# Designing a minibinder for a DprA-like protein

A tryptophan presents its broad aromatic ring at this binding site, with a second tryptophan and several positively charged arginines for company. The target is DprA-like DNA processing chain A from unclassified Caudoviricetes, possibly just one domain of it, and the binder is a helical protein of 67 residues.

Target sequence: MTAQLAETPVGFDLNQPFYRVIVTGSRDWLEAPSVWRPLDALLQHYGRIAVVHGLCPDGADAHAETWLQRNAGPRVRPGRFPADWPRYKGRAGFIRNGVMVRSGADLVLAFANPCSRRRPWCPPGKHPSHGTADCVAQAREAGIPIKFSPEGMSW

Starting binder: MKKLTDDEIEEELDKIMDKVIEVALENGLSKEEIKKLYDEILDEFDYKKFSSKTYLSRAYKYIKKNQ

This is the structural model for those sequences.
Amino acid sequence: MTAQLAETPVGFDLNQPFYRVIVTGSRDWLEAPSVWRPLDALLQHYGRIAVVHGLCPDGADAHAETWLQRNAGPRVRPGRFPADWPRYKGRAGFIRNGVMVRSGADLVLAFANPCSRRRPWCPPGKHPSHGTADCVAQAREAGIPIKFSPEGMSW
Amino acid sequence: MKKLTDDEIEEELDKIMDKVIEVALENGLSKEEIKKLYDEILDEFDYKKFSSKTYLSRAYKYIKKNQ
């Protein structure tokens, strides 16, 4: 089994290949169908997909979770990565994003609204919410392709 | 006591940080000093004790040390 990893696409197990997608996005992302449509398309195209998200109760994560529950079955695998606030304090979300990215993925789908919370070190102009920006940045560092929802921000 | 959701914890942390940063800017701290204070609060944040008075007190102590 493990001898096949050097030849497998995107780190998937050759015996149980799932196309692995991370959903990341703003907790104020209201439009659930914008999350569901690309997940439907991936499932139809690849036949077996794993949908990975940060288990936030609102926004893109919540919509991905609803999709997982509606599409539950042998062709769909959830990957749920909650933040560990007791252990990592205020960095819990950023650390969870890192764990999620390091678990591996073929694609990140990003559903980003603009950040409304300025910090002195924010870049000038419009910028994405910090949690989504962090997840995208870590995915890029890991070499995972990003697809931004056309209804949201891209960068 | 009701268990807070991740979103509620994040919102409370963000509100505390808004106030801390406001105070730090009013007292003339540089962007670098404010980032250091922000990082210290991230490392110390306890969602069970997210009183803004506690973290504002830490901000004023930090400001005094850097004056």

Nothing here has been tested at the bench: the structures and all effects on binding come from computation.

The binder's first helix runs past the target's R27, W85, R117 and R119, while its second meets G90, R91, P120 and W121. Each candidate makes one or two substitutions in the parent sequence, the best design up to that point, and is judged against it.

## M17→F

M17→F leaves the prediction about level. Methionine in the binder's first helix only grazes the target's R119, and phenylalanine does the same. One large hydrophobic side chain seems to stand in for the other, and the parent sequence stays.

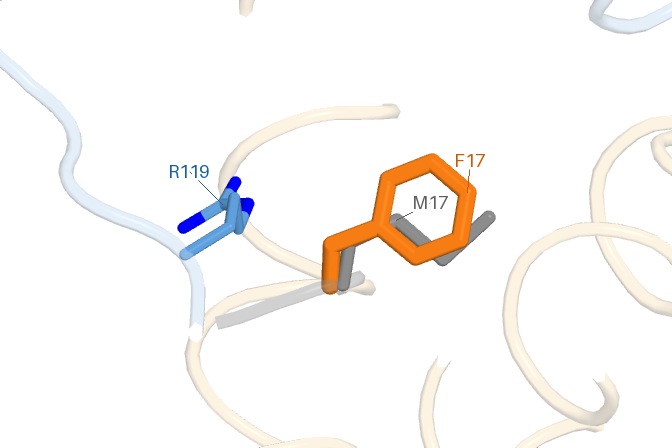
M17→F beside target R119, with the old side chain in gray, the new one in orange and the target in blue. The close-ups each come from a single predicted structure, whose polar contacts are dashed; the description keeps to bonds found in a majority of the models.

## E11→D

With E11→D, the modelled interface is essentially no better or worse. Glutamate in the first helix forms salt bridges with the target's R27 and R117, while the shorter aspartate reaches only R27. The link to R117 looks dispensable here, but E11 remains.

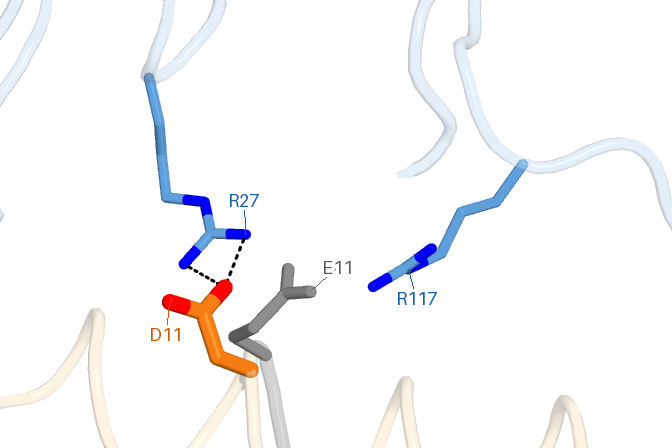
E11→D with target R27 and R117.

## M17→Q

M17→Q comes out far behind in the prediction, with no reliable bound arrangement. Losing a glancing contact with the target's R119 hardly explains that. Since phenylalanine is tolerated and polar glutamine is not, this position may need hydrophobic bulk to support the binder's own fold.

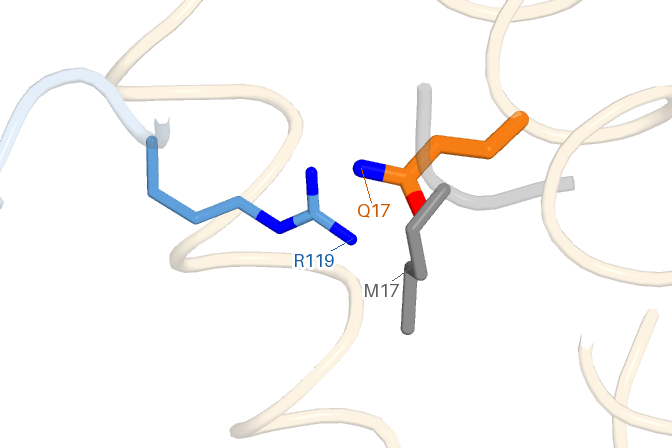
M17→Q overlaid on the parent's pose, near target R119.

## M17→I + L42→V

The modelled interface deteriorates sharply with M17→I + L42→V, and the binder's placement becomes uncertain. In the parent, M17 is peripheral, but L42 in the second helix lies against the target's G90 and R91 and hydrogen-bonds to G90, backbone to backbone. Both replacements branch close to the backbone, which helices tend to dislike, so either could be responsible.

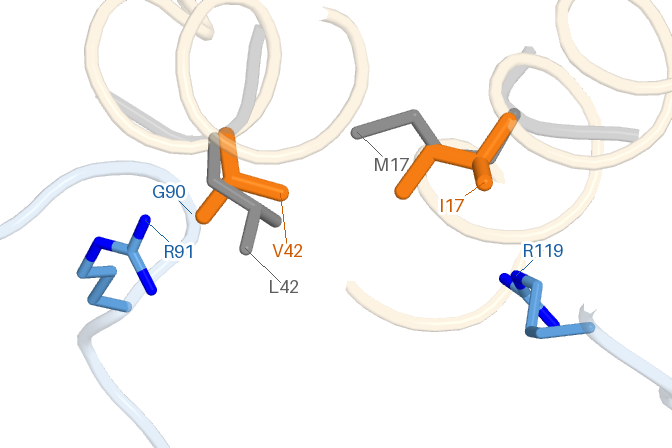
M17→I + L42→V with target G90, R91 and R119.

## D7→E + D18→I

D7→E + D18→I falls far behind, leaving no trustworthy model of the complex. The binder's D7 normally rests against the target's R27 and P57 and hydrogen-bonds to the backbone of D58, while D18 pairs with R117 and R119. Isoleucine cannot form those salt bridges, a plausible cost, though this pair cannot apportion blame.

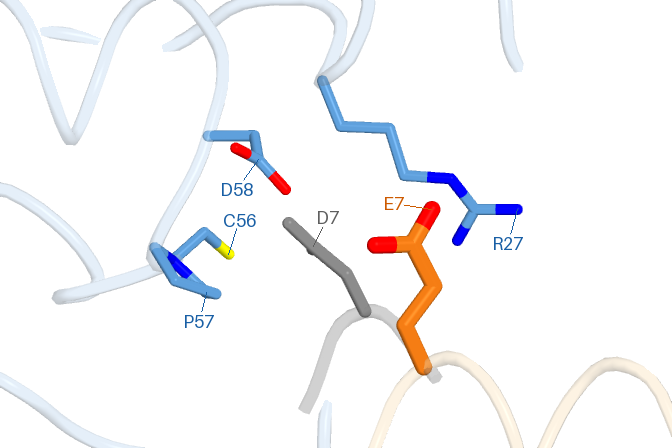
D7→E overlaid on the parent's pose, among target R27, C56, P57 and D58.

## I9→A

I9→A makes little difference to the prediction. Alanine in the first helix still touches the target's W85, so isoleucine's bulk appears unnecessary. Elsewhere, binder D46 gains contact with K89, while D7 loses its hydrogen bond and D14 its salt bridge to R119. The parent sequence is retained.

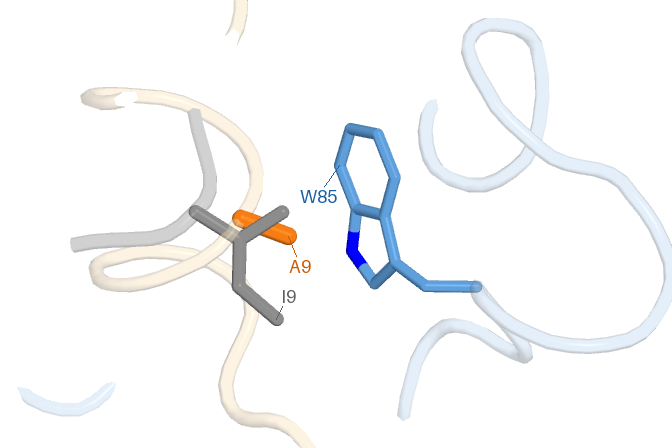
I9→A against target W85.

## M17→E + D43→W

For M17→E + D43→W, the prediction is far poorer and settles on no dependable pose. Tryptophan removes the charge that lets the second helix's D43 pair with the target's R91. Glutamate, meanwhile, puts a charge where even neutral glutamine fares badly. Either could account for the result.

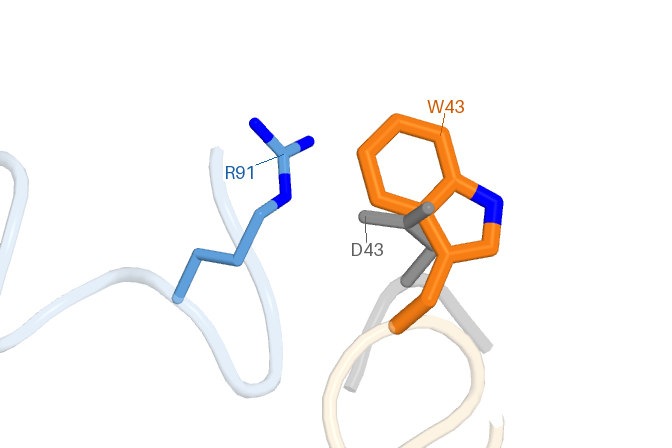
D43→W beside target R91.

## T5→P + D14→I

T5→P + D14→I lands well behind the parent, with no convincing docked structure. The binder's T5, just before the first helix, touches the target's P57, and D14 sits among R27, R117 and R119. Removing an acid from that positive pocket is a likely penalty, but proline could also disturb the start of the helix.

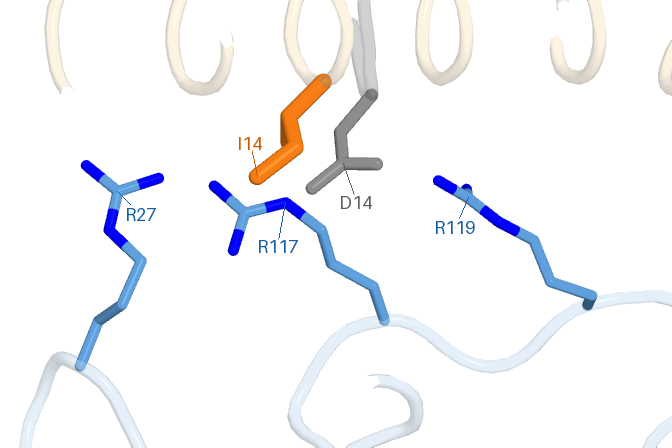
D14→I among target R27, R117 and R119.

## K15→D

K15→D comes out ahead in the prediction. Lysine in the first helix barely reaches the target's R117 and shares its positive charge; aspartate forms a salt bridge with it. Binder D14 also gains a backbone hydrogen bond with R117, and I34 contacts W121. The charge reversal probably drives the gain, and this candidate becomes the parent sequence.

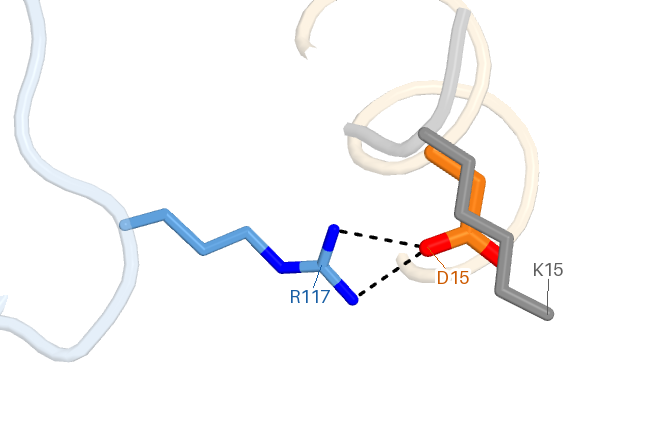
K15→D beside target R117.

## F45→R

F45→R sends the prediction far backward, and the binder can no longer be placed with confidence. Phenylalanine, in the loop after the second helix, nestles against the target's W85 and G90. A flexible, charged arginine is presumably a poor match for that surface, especially with the target's K89 nearby.

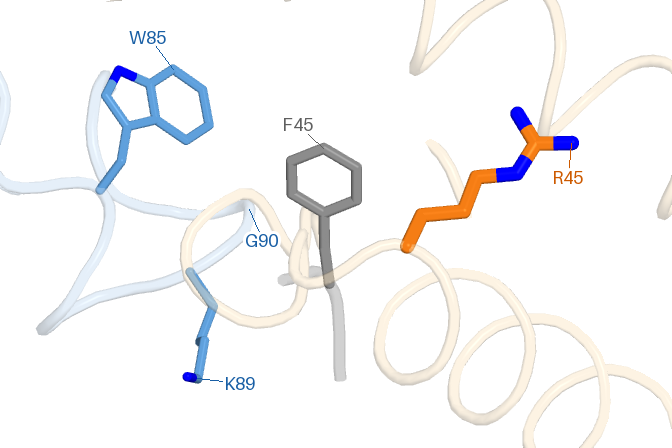
F45→R overlaid on the parent's pose, with target W85, K89 and G90.

## E10→Q + S52→P

The modelled interface improves with E10→Q + S52→P. Glutamine in the first helix gives up glutamate's salt bridge to the target's R27 but lies against both R27 and W85. Position 52, in the third helix, has no lasting target contact before or after. Binder D46 gains a salt bridge to K89, while Y47 leaves W85. Neither substitution can claim the credit alone, and both enter the parent sequence.

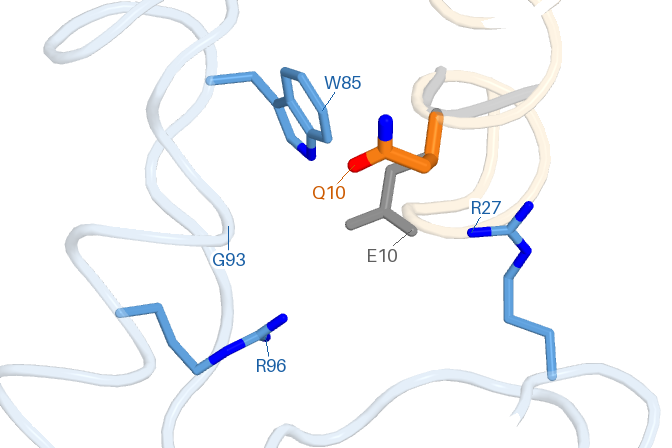
E10→Q with target R27, W85, G93 and R96.

## Y38→D

Y38→D comes out behind in the prediction. Both side chains touch the target's W121 from the second helix, but a small, charged aspartate likely covers the ring less well than tyrosine. Binder D46 also loses its salt bridge to K89, and contacts gained by M17 and Y47 do not compensate.

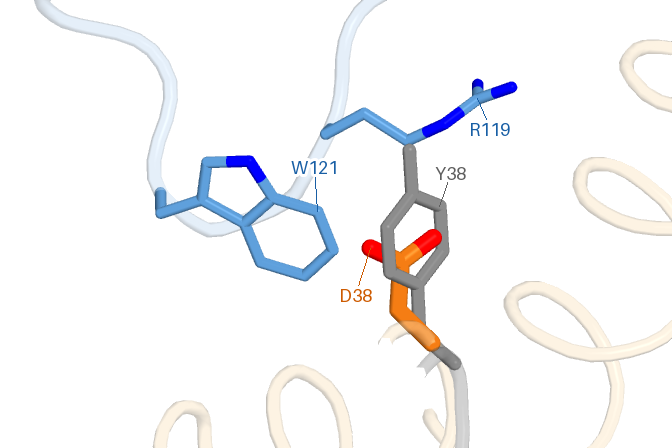
Y38→D near target R119 and W121.

## F45→L

With F45→L, the modelled interface deteriorates badly. Leucine keeps contact with the target's G90 but loses W85. The disruption spreads along the binder, as Q10 leaves W85, L13 leaves G90 and T5 leaves P57. Hydrophobicity alone seems insufficient here; phenylalanine's flat ring probably matters.

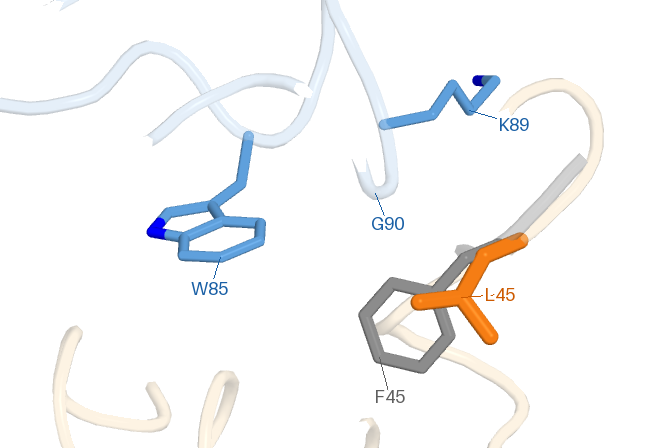
F45→L with target W85, K89 and G90.

## I9→F + D15→S

I9→F + D15→S trails the parent by a wide margin in the prediction. Phenylalanine still meets the target's W85, but serine cannot keep aspartate's salt bridge to R117. Binder D14 also loses its pairing with R27 and R117, and D46 its pairing with K89. The missing charge fits the earlier gain from D15, though crowding by the larger ring may contribute.

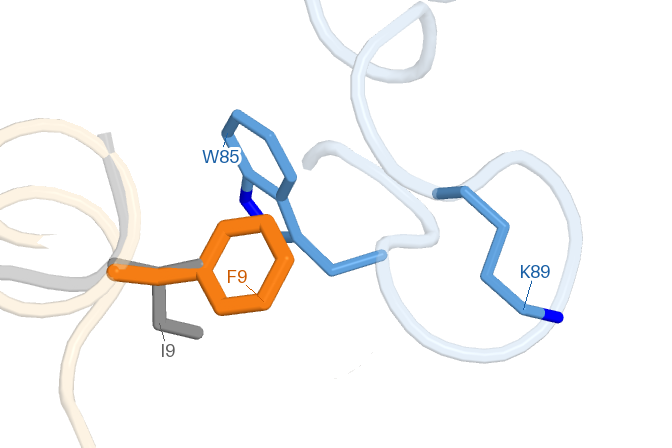
I9→F with target W85 and K89.

## D7→Y + F45→W

The prediction drops steeply for D7→Y + F45→W. Tyrosine spreads over the target's R27, C56, P57 and D58 but forfeits aspartate's hydrogen bond. Tryptophan at binder position 45 touches G90 without meeting W85, and L13 slips off W85 too. That echoes the leucine result, although the two effects cannot be separated.

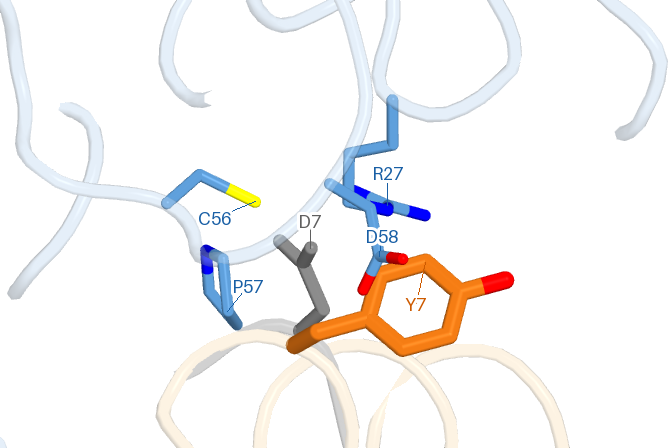
D7→Y among target R27, C56, P57 and D58.

## D7→E

On its own, D7→E comes out behind in the prediction. Glutamate gains a salt bridge to the target's R27 but loses the hydrogen bond to D58's backbone, while staying near D58's negative charge. Binder T5 loses P57, and D46 its salt bridge to K89. Aspartate's shorter reach appears to suit this loop better.

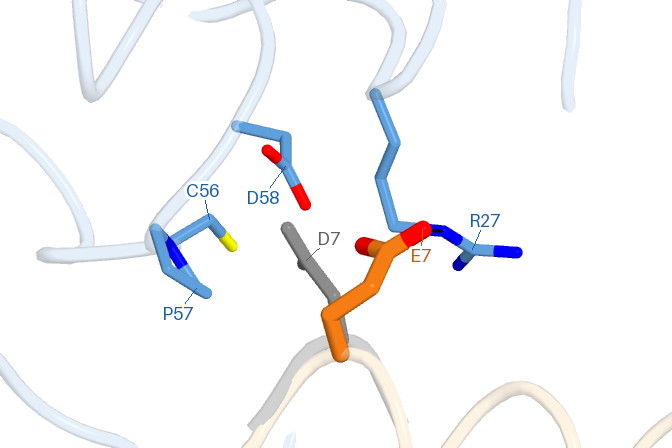
D7→E with target R27, C56, P57 and D58.

## D18→A

D18→A makes the modelled interface much worse. The salt bridges to the target's R117 and R119 vanish, leaving alanine just brushing R117, and binder D14 loses its bridge to R117 as well. This suggests that D18 anchors the arginine-rich loop, and it fits the earlier setback involving isoleucine.

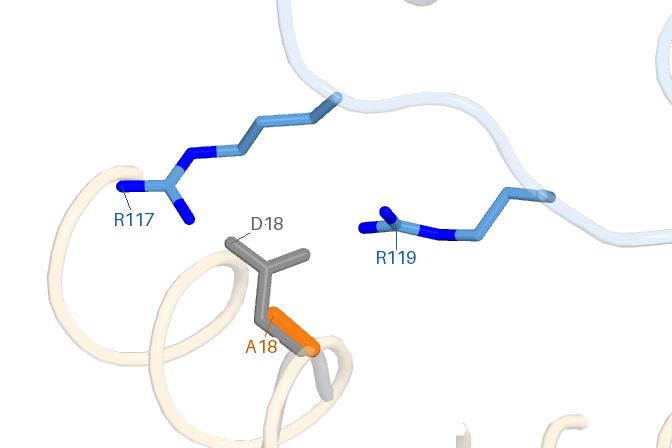
D18→A beside target R117 and R119.

## T5→N

T5→N moves ahead in the prediction and is kept. Asparagine touches the target's P57 just as threonine does, so the contacts offer no explanation. It may cap the start of the binder's first helix more favorably, but that is conjecture.

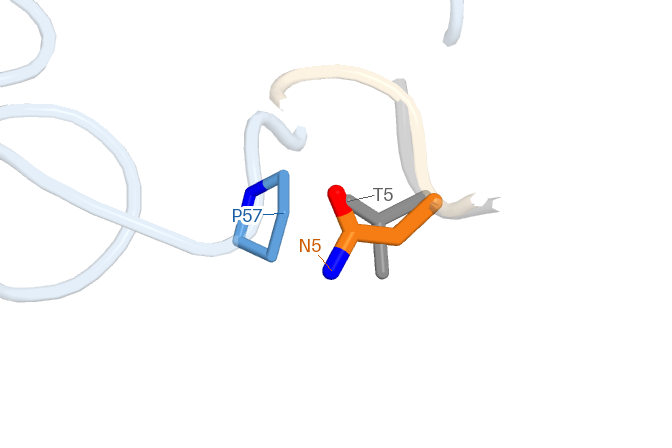
T5→N next to target P57.

## What this target wants

The best design carries T5→N + E10→Q + K15→D + S52→P and comes out far ahead of the start, with a confidently predicted interface.

Final binder: MKKLNDDEIQEELDDIMDKVIEVALENGLSKEEIKKLYDEILDEFDYKKFSPKTYLSRAYKYIKKNQ

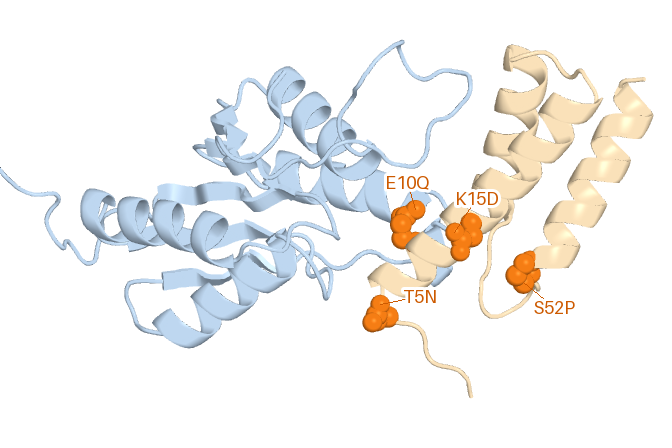
The final complex, with the target in pale blue, the binder in pale orange and the changed side chains as orange spheres.

The predictions favor aspartates at binder positions 14, 15 and 18, facing the target's R27, R117 and R119, with the cleanest evidence at 15 and 18. They also prefer a short acid at 7, where it can hydrogen-bond to D58's backbone. More salt bridges are not automatically better: position 11 can spare one, and neutral Q10 does well alongside P52.

Each target tryptophan is best served by an aromatic partner, specifically phenylalanine at binder position 45 for W85 and, among the residues tried, tyrosine at 38 for W121. Binder L42, D39 and D43 cover G90 and R91, though none is tested alone. Asparagine is preferred to threonine at 5, and position 9 tolerates alanine.

The models argue against stripping acids from the face opposite R117 and R119, replacing F45, or making position 17 polar, however little it touches the target.